# Tuning an antibody against a helix-turn-helix protein

The target, a helix-turn-helix protein from Paraburkholderia megapolitana, or possibly one domain of it: MSYQELISKALKGRSVNSVAKILGIPQPSLDRYVKGTQIPNYDVAFRMAEEAGVPPGEAFKMLADEAKRRKEEGQKPSFSRCSK

The starting antibody Fv: VH: DVQLQESGPSLVKPSQTLSLTCSVTGDSITSSVWSWIRKFPGNRLEYMGFVINSDHARYNPSLKSRISITRDTSKNQYYLDLNSVTTEDTATYYCANFSGAYWGQGTLVTVSA VL: DIVLTQSPATLSVTPGNSVSLSCRASQSIRKFLHWYQQKSHESPRLLIKYATQLVSGIPSRFSGSGSGTDFTLSINSVETEDFGMYFCQQGIGSLSTFGGGTKLEIK

This is the structural model for those sequences.
Amino acid sequence: MSYQELISKALKGRSVNSVAKILGIPQPSLDRYVKGTQIPNYDVAFRMAEEAGVPPGEAFKMLADEAKRRKEEGQKPSFSRCSK
Amino acid sequence: DVQLQESGPSLVKPSQTLSLTCSVTGDSITSSVWSWIRKFPGNRLEYMGFVINSDHARYNPSLKSRISITRDTSKNQYYLDLNSVTTEDTATYYCANFSGAYWGQGTLVTVSA
Amino acid sequence: DIVLTQSPATLSVTPGNSVSLSCRASQSIRKFLHWYQQKSHESPRLLIKYATQLVSGIPSRFSGSGSGTDFTLSINSVETEDFGMYFCQQGIGSLSTFGGGTKLEIK
């Protein structure tokens, strides 16, 4: 399951505003998670997993994998970025 | 590399609170979800619970009301408190990350008068 | 709560032979099942995650199969270092549970 699939399952076709209220987080924060410009912390991921009907372990694994991927991209030499 | 180490008393009297510390090195405690697991005499494993932060922990129903799992990010540690222990709480206690990739060495705690 | 039943409780095997260990869940856990080995005086060691995925550094003689409620850990050509306890763990619920374990011992 991908990060985007988790987000989609948590939203269930509802507005970002309504789901942000359900999750108990600010709407701008959820908007960033939906756009992928920021990943949620494990607390938010747990709440999203519950809302999505997704096992918490699956959500935690996706966040850990995504965080590691973003860290490795930020550590690449400038030459490597030219090859993207 | 990530390493976990349990610390705390090896002997606790009945009705007291068992308090253990897990020290995490090699990664920030905020980068994962952390668990306590125990092994009874006879090789039965019991998952005790996990903590995300001090407000978001989940506990084994058999231990609810007696168990608390908390963390301190400034010390990079998380904790087990088990209240009102009996001899049936005698076990080896392990800290581990949620995925089970990293475990502490385990600490034997005996509950005896 | 999700109960995991492991069988047999004890399995005696001559080194070089192959074995299979069973774990059955009381309800579907899809592929959210993990296998651990625990030798005397050691911490548990993760062998297989998500029913079938071999963990890095674990010998290829170990494999996992199954989904839903029935899962199997297979050890092809058991070596003397493989004797010990084996546990399954489910990770689908908000709280994980373990099976009762299978002791693998020398015949």
């Amino acid at each position: 399951m991908s990060y985007q699939e988790l987000i989609s399952k948590a939203l269930k076709g509802r507005s970002v505003n309504s789901v942000a209220k359900i999750l108990g987080i600010p709407q701008p924060s959820l908007d960033r998670y939906v756009k992928g410009t920021q990943i949620p912390n494990y607390d938010v991921a747990f709440r999203m997993a519950e809302e999505a009907g997704v096992p918490p372990g699956e959500a935690f694994k996706m966040l850990a994998d995504e965080a590691k991927r973003r860290k490795e991209e930020g550590q690449k030499p400038s030459f490597s970025r030219c090859s993207k | 590399d990530v390493q976990l180490q349990e610390s705390g008393p090896s002997l606790v009297k009945p009705s007291q609170t068992l308090s253990l510390t897990c020290s995490v090195t090699g990664d920030s405690i905020t980068s994962s979800v952390w668990s306590w697991i125990r092994k009874f005499p006879g090789n039965r494993l019991e998952y005790m619970g996990f903590v995300i932060n001090s407000d978001h922990a989940r506990y084994n129903p058999s231990l609810k009301s007696r168990i608390s799992i908390t963390r301190d990010t400034s010390k990079n540690q998380y904790y087990l408190d088990l209240n009102s222990v009996t001899t049936e709480d005698t076990a080896t206690y392990y800290c581990a990350n949620f995925s089970g990739a990293y475990w502490g060495q385990g600490t034997l705690v005996t509950v005896s008068a | 709560d999700i109960v995991l039943t492991q069988s047999p409780a004890t399995l005696s095997v001559t080194p070089g032979n192959s074995v299979s260990l069973s774990c059955r869940a009381s309800q579907s856990i899809r592929k959210f099942l993990h296998w651990y080995q625990q030798k005397s005086h050691e911490s548990p060691r993760l062998l297989i995650k998500y029913a079938t995925q071999l963990v890095s550094g674990i010998p290829s003689r170990f494999s996992g199969s199954g989904s839903g409620t029935d899962f199997t850990l297979s050890i092809n050509s058991v070596e003397t270092e493989d004797f010990g306890m084996y546990f399954c763990q489910q990770g689908i619920g908000s709280l994980s549970t373990f099976g009762g374990g299978t002791k693998l011992e020398i015949k």

The site is mostly helical. The heavy chain meets the target's aromatic Tyr42, Phe46 and Phe60 and the charged Asp43, Arg47 and Glu50. The light chain meets target Pro55, Pro56, Glu58 and Lys61. Numbering runs sequentially along each chain, without an antibody numbering scheme.

None of these antibodies was made or assayed; all structures and binding effects are predictions.

## Proline in place of heavy-chain Ser31, tyrosine in place of light-chain Gly93

How do these CDR-H1 and CDR-L3 mutations fare? They come out far behind the starting design, our parent sequence, in the prediction. Ser31 only grazes target Tyr42, and Gly93 target Pro56. The variant has no reliable pose, though both replacements could restrict the loop backbones.

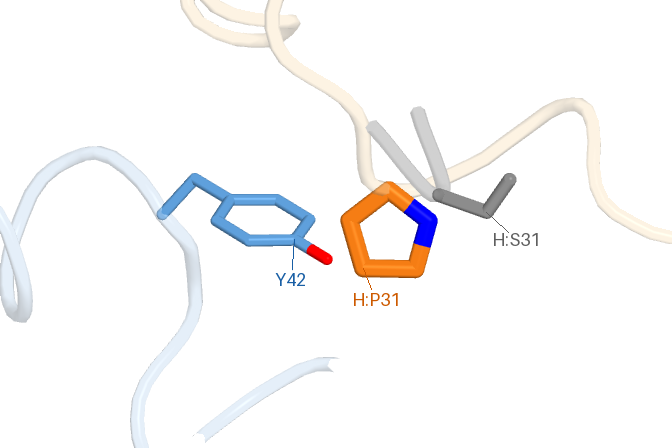
Proline in place of heavy-chain Ser31 near target Tyr42, overlaid on the parent pose, with the old side chain gray, the new orange and target residues blue. Only one of the repeated predictions is pictured each time, with dashes for its possible hydrogen bonds; some don't hold up in repeat predictions, and the text doesn't count them.

## Isoleucine, arginine and arginine in place of heavy-chain Phe50, Ile52 and Asn53, leucine in place of light-chain Phe32

Can CDR-H2 and CDR-L1 take this much change? The prediction puts the variant far behind. In the parent, Phe50 and Ile52 cover target Phe46, Asn53 hydrogen-bonds to target Asp43, and Phe32 lies against target Glu58. No dependable pose emerges; perhaps charge at 52 suits the aromatic surface poorly.

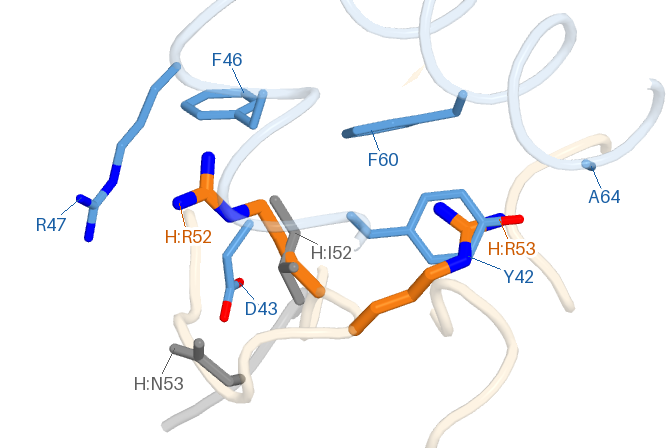
Arginines at heavy-chain 52 and 53, overlaid on the parent pose near target Asp43, Phe46 and Phe60.

## Methionine in place of heavy-chain Ser31, phenylalanine in place of heavy-chain Val33

What do larger side chains do in CDR-H1? They come out behind in the prediction. Val33 fits against target Tyr42 and Phe60, where a ring may be too large, but the new pose is too uncertain to tell.

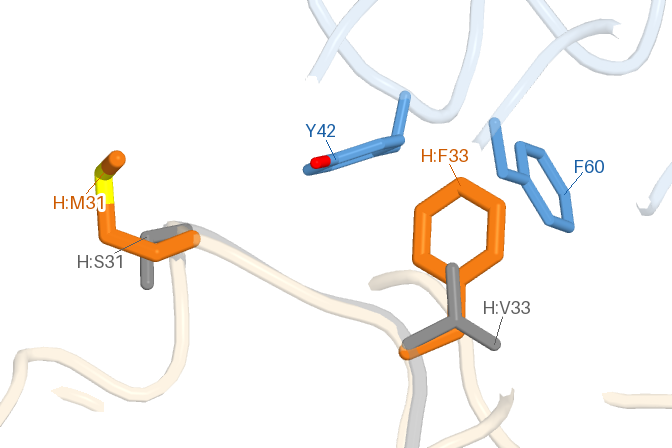
Heavy-chain Met31 and Phe33, overlaid on the parent pose beside target Tyr42 and Phe60.

## Asparagine and tyrosine in place of heavy-chain His56 and Phe98, serine and aspartate in place of light-chain Arg30 and Ser94

Does a more polar set help? It falls behind in the prediction. Originally His56 contacts target Arg47, Phe98 target Gly57 and Phe60, and Ser94 target Pro56, while Arg30 skims target Pro55 and Glu58. Without a trustworthy new pose, the cause stays open.

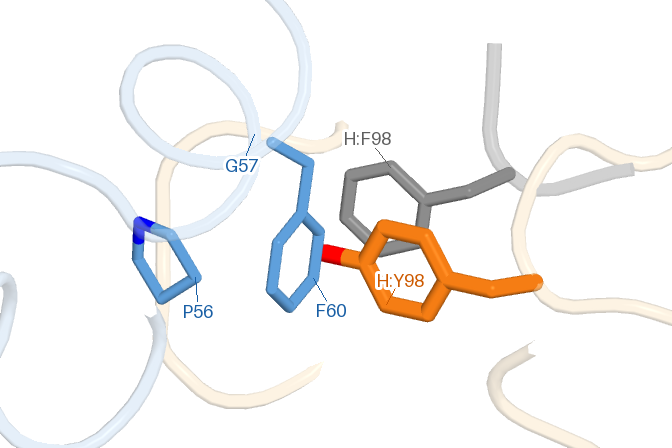
Tyrosine in place of heavy-chain Phe98, with target Pro56, Gly57 and Phe60.

## Threonine in place of heavy-chain Ile52, phenylalanine in place of light-chain Tyr50

Do modest changes in CDR-H2 and CDR-L2 matter? In the prediction, this pair comes out behind. Ile52 spans target Asp43, Phe46 and Phe60, and Tyr50 rests on target Lys61. The variant cannot be placed confidently; losing either nonpolar bulk or a hydroxyl could be responsible.

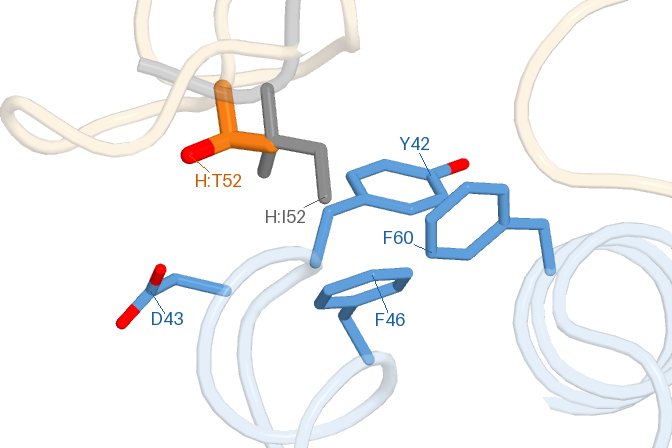
Threonine in place of heavy-chain Ile52, with target Tyr42, Asp43, Phe46 and Phe60.

## Methionine in place of heavy-chain Thr30, phenylalanine in place of heavy-chain Val33

How does Phe33 do with another CDR-H1 partner? This pairing lands far behind in the prediction, with no settled pose. Thr30 has no lasting target contact, so suspicion falls on crowding at 33, although Phe33 is never tried alone.

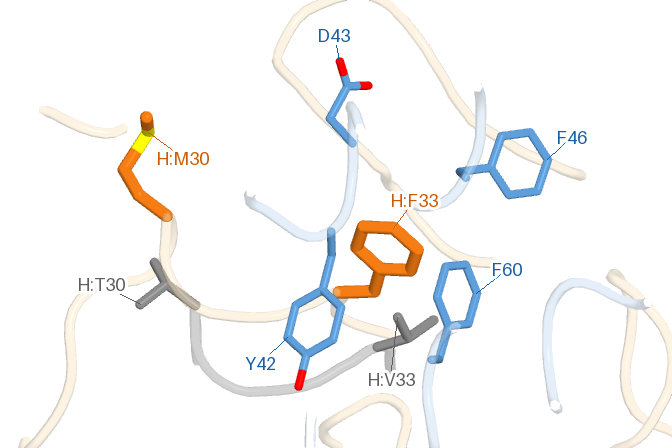
Heavy-chain Met30 and Phe33, with target Tyr42, Asp43, Phe46 and Phe60.

## Asparagine and tyrosine in place of heavy-chain His56 and Phe98, leucine and arginine in place of light-chain Gly91 and Ser94

What if Asn56 and Tyr98 accompany a bulkier CDR-L3? The variant comes out behind in the prediction. Its pose is unresolved. Gly91 only brushes target Gly57, so leucine might add contact or crowd the loop. Neither charge at 94 has helped in these combinations.

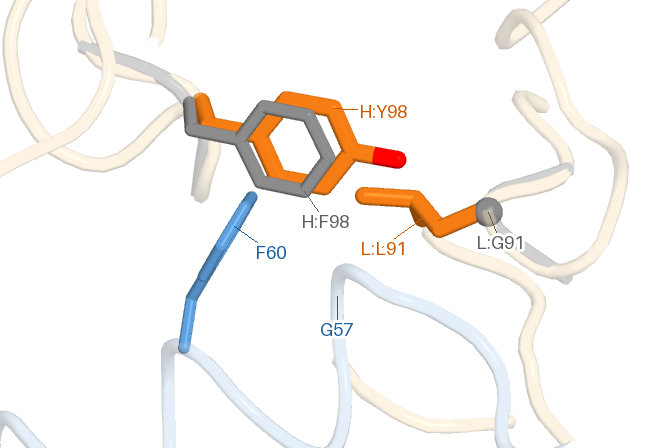
Heavy-chain Tyr98 and light-chain Leu91, overlaid on the parent pose near target Gly57 and Phe60.

## Methionine in place of heavy-chain Thr30 and Phe98

How do methionines serve in CDR-H1 and CDR-H3? They leave the design far behind in the prediction. No credible pose results. A flexible chain may replace Phe98's flat contact with target Gly57 and Phe60 poorly, though Met30 could also contribute.

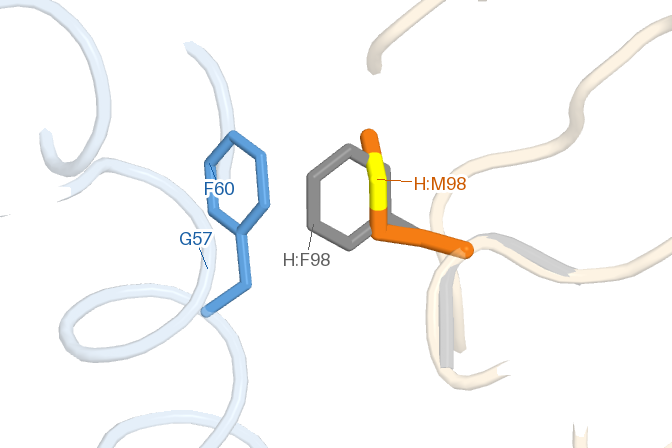
Methionine in place of heavy-chain Phe98, overlaid on the parent pose beside target Gly57 and Phe60.

## Aspartate, glycine and arginine in place of heavy-chain Ser32, Asn53 and His56, tyrosine in place of light-chain Phe32

What comes of rearranging these polar groups? The variant comes out ahead in the prediction and becomes the parent sequence.

Gly53 gives up the hydrogen bond to target Asp43, but Arg56 forms a salt bridge there and adds packing on target Phe46. This may outweigh its closeness to the like-charged target Arg47. Light-chain Tyr32 keeps contact with target Glu58 and also reaches Lys61, while heavy-chain Asp32, like the serine, only grazes target Tyr42. The mutations share the credit.

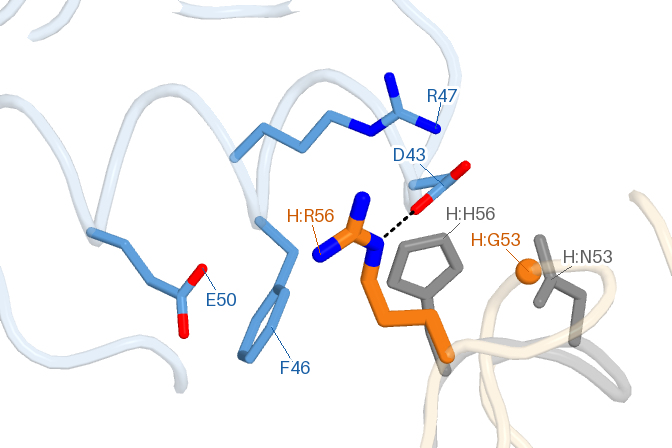
Heavy-chain Arg56 and Gly53, with target Asp43, Phe46, Arg47 and Glu50.

## Tryptophan in place of heavy-chain Arg56, leucine in place of light-chain Gly91

Is more hydrophobic bulk useful in CDR-H2 and CDR-L3? It comes out behind the new parent in the prediction. Trp56 trades the salt bridge with target Asp43 for a hydrogen bond and contacts target Tyr42, Phe46, Phe60 and Cys82. Leu91 reaches target Pro55.

However, the antibody shifts. Heavy-chain Val33, Phe50 and Ile52 lose their packing on target Tyr42, Phe46 and Asp43, respectively. New contacts, including a salt bridge from heavy-chain Arg58 to target Asp43, apparently do not compensate.

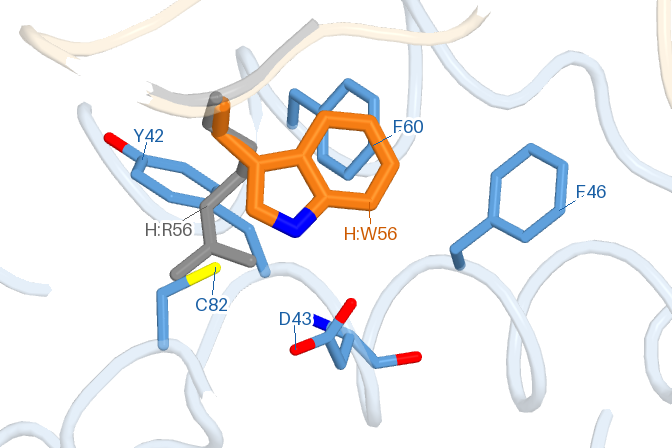
Tryptophan in place of heavy-chain Arg56, with the parent overlaid on the new pose, near target Tyr42, Asp43, Phe46, Phe60 and Cys82.

## Histidine, tryptophan, threonine and methionine in place of light-chain Arg30, Tyr50, Gly91 and Ile92

What happens when all three light-chain loops change? The prediction places the result behind. His30 loses the salt bridge that Arg30 makes with target Glu58 in the current parent. Met92 loses a backbone hydrogen bond to target Gly57 and most contact with Pro55. Trp50 still rests on target Lys61 and Thr91 adds little, so the losses probably dominate.

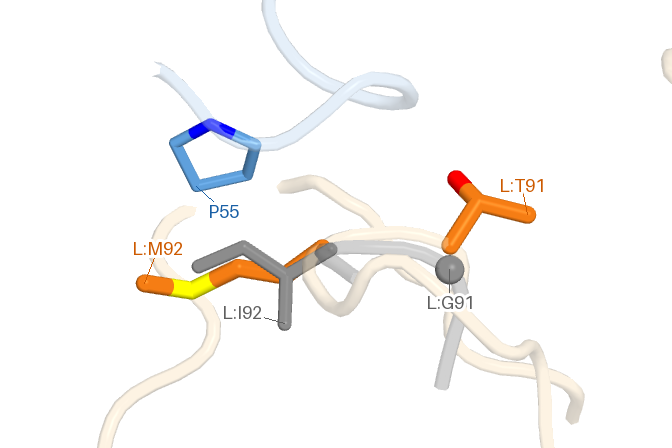
Light-chain Met92 and Thr91, with target Pro55.

## Threonine in place of heavy-chain Phe50, valine in place of heavy-chain Phe98

Can smaller branched residues replace these rings? They come out far behind in the prediction. Both rings contact target Phe60, with Phe50 also on target Phe46. Removing them together plausibly strips too much nonpolar cover, and no firm pose remains.

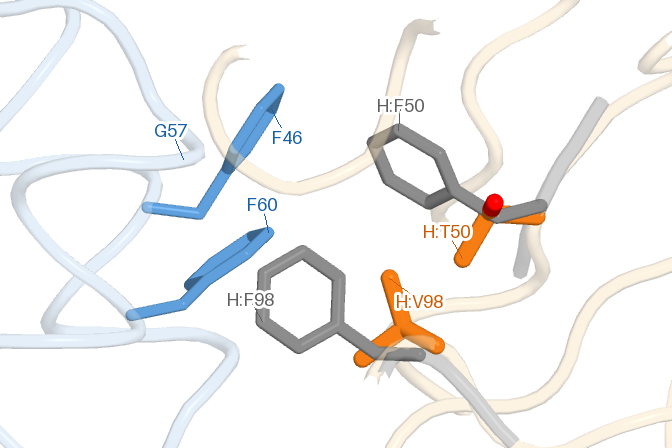
Heavy-chain Thr50 and Val98, overlaid on the parent pose near target Phe46, Gly57 and Phe60.

## Tyrosine in place of light-chain Ile92, serine in place of light-chain Gly93

How does CDR-L3 respond to this pair? The design drops behind in the prediction. Tyr92 only skims target Pro55 and Glu58, and the backbone hydrogen bond to target Gly57 disappears. Ser93 loses glycine's faint contacts. The loop seems to sit less snugly.

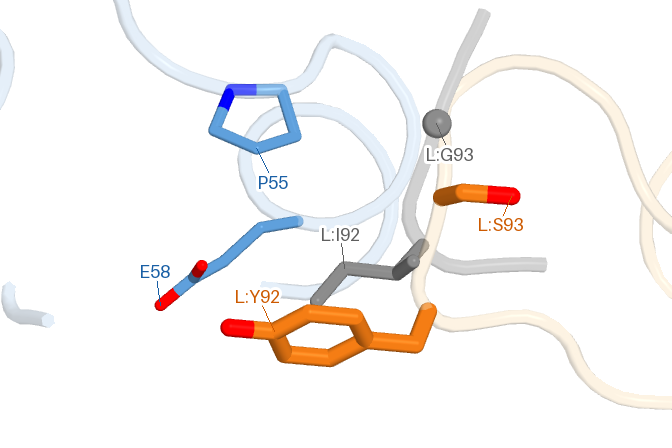
Light-chain Tyr92 and Ser93, with target Pro55 and Glu58.

## Glutamate in place of light-chain Gln53, alanine in place of light-chain Gly91

What do a CDR-L2 charge and a CDR-L3 methyl group bring? They come out ahead in the prediction, and both enter the parent sequence. Unlike glutamine, Glu53 just reaches target Lys61, suggesting charge attraction. Ala91 brushes target Gly57 as glycine did. Such slight contacts explain the gain only weakly.

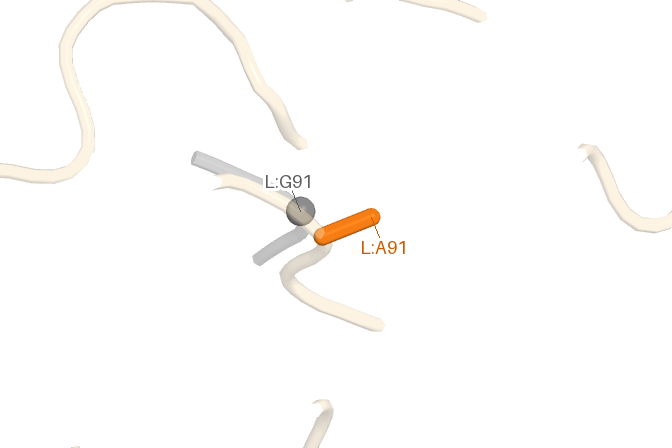
Alanine in place of light-chain Gly91, with no target residue close enough to draw.

## Lysine in place of light-chain Arg30, serine in place of light-chain Leu54

Does it matter which base sits in CDR-L1 when CDR-L2 changes too? The pair comes out ahead in the prediction and is carried forward. Lys30 keeps the salt bridge to target Glu58 and adds packing against it. Position 54 stays clear of the target. Meanwhile, light-chain Glu53 gains a salt bridge with target Lys61, and Ile92 a backbone hydrogen bond with target Glu58. Either mutation might help seat the loops.

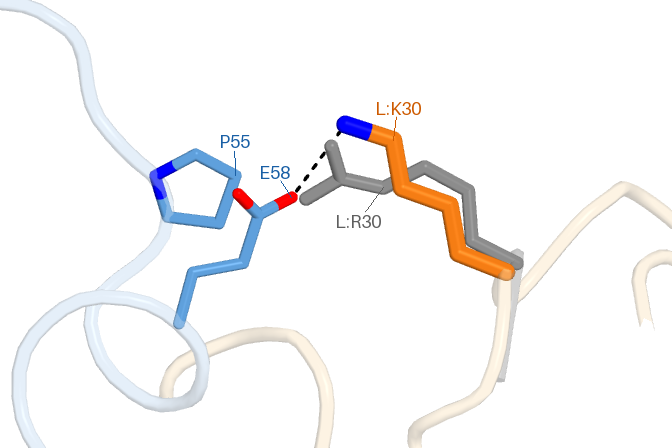
Lysine in place of light-chain Arg30, with target Pro55 and Glu58.

## Tyrosine in place of heavy-chain Asp32, isoleucine in place of heavy-chain Phe50

What if CDR-H1 gains a ring while CDR-H2 loses one? The variant comes out about level in the prediction, and the parent stays. Tyr32 only grazes target Tyr42, as aspartate did. Ile50 loses target Phe46 and scarcely reaches Phe60. The contacts do not explain the tie, but Phe50 seems dispensable in this setting.

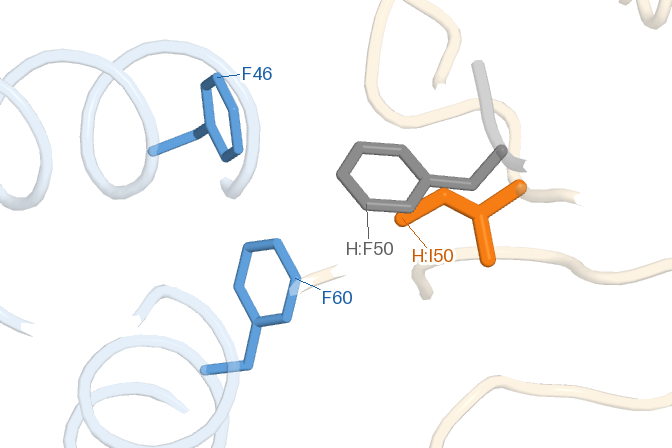
Isoleucine in place of heavy-chain Phe50, with target Phe46 and Phe60.

## The resulting antibody

The best design comes out far ahead of the start in the prediction, with a confidently modelled interface. It carries heavy-chain Asp32, Gly53 and Arg56, and light-chain Lys30, Tyr32, Glu53, Ser54 and Ala91.

Its sequences: VH: DVQLQESGPSLVKPSQTLSLTCSVTGDSITSDVWSWIRKFPGNRLEYMGFVIGSDRARYNPSLKSRISITRDTSKNQYYLDLNSVTTEDTATYYCANFSGAYWGQGTLVTVSA VL: DIVLTQSPATLSVTPGNSVSLSCRASQSIKKYLHWYQQKSHESPRLLIKYATESVSGIPSRFSGSGSGTDFTLSINSVETEDFGMYFCQQAIGSLSTFGGGTKLEIK

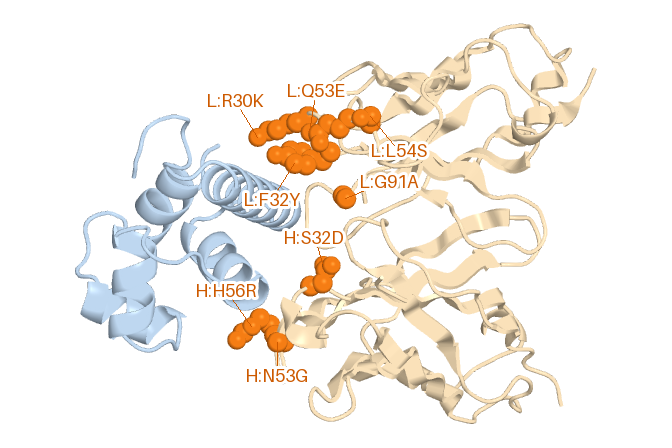
The whole final complex, with the target pale blue, the antibody pale orange and side chains that differ from the start as orange spheres.

## What does this target want?

The predictions favor nonpolar cover for target Tyr42, Phe46 and Phe60, from compact heavy-chain Val33 and Ile52 and aromatic Phe98. Heavy-chain Phe50 joins them but appears more negotiable.

Around that patch, they favor complementary charges: heavy-chain Arg56 and Arg58 for target Asp43 and Glu50, and light-chain Lys30 and Glu53 for target Glu58 and Lys61. Light-chain Tyr32 and Tyr50 lie against that lysine. Near target Pro56 to Glu58, they favor small residues at light-chain 91, 93 and 94, with Ile92 making backbone hydrogen bonds.

They disfavor a ring at heavy-chain 33, polar residues at heavy-chain 52, replacing Phe98, and bulk that shifts the pose or disturbs CDR-L3. Because every trial combines mutations, each of these preferences is an inference.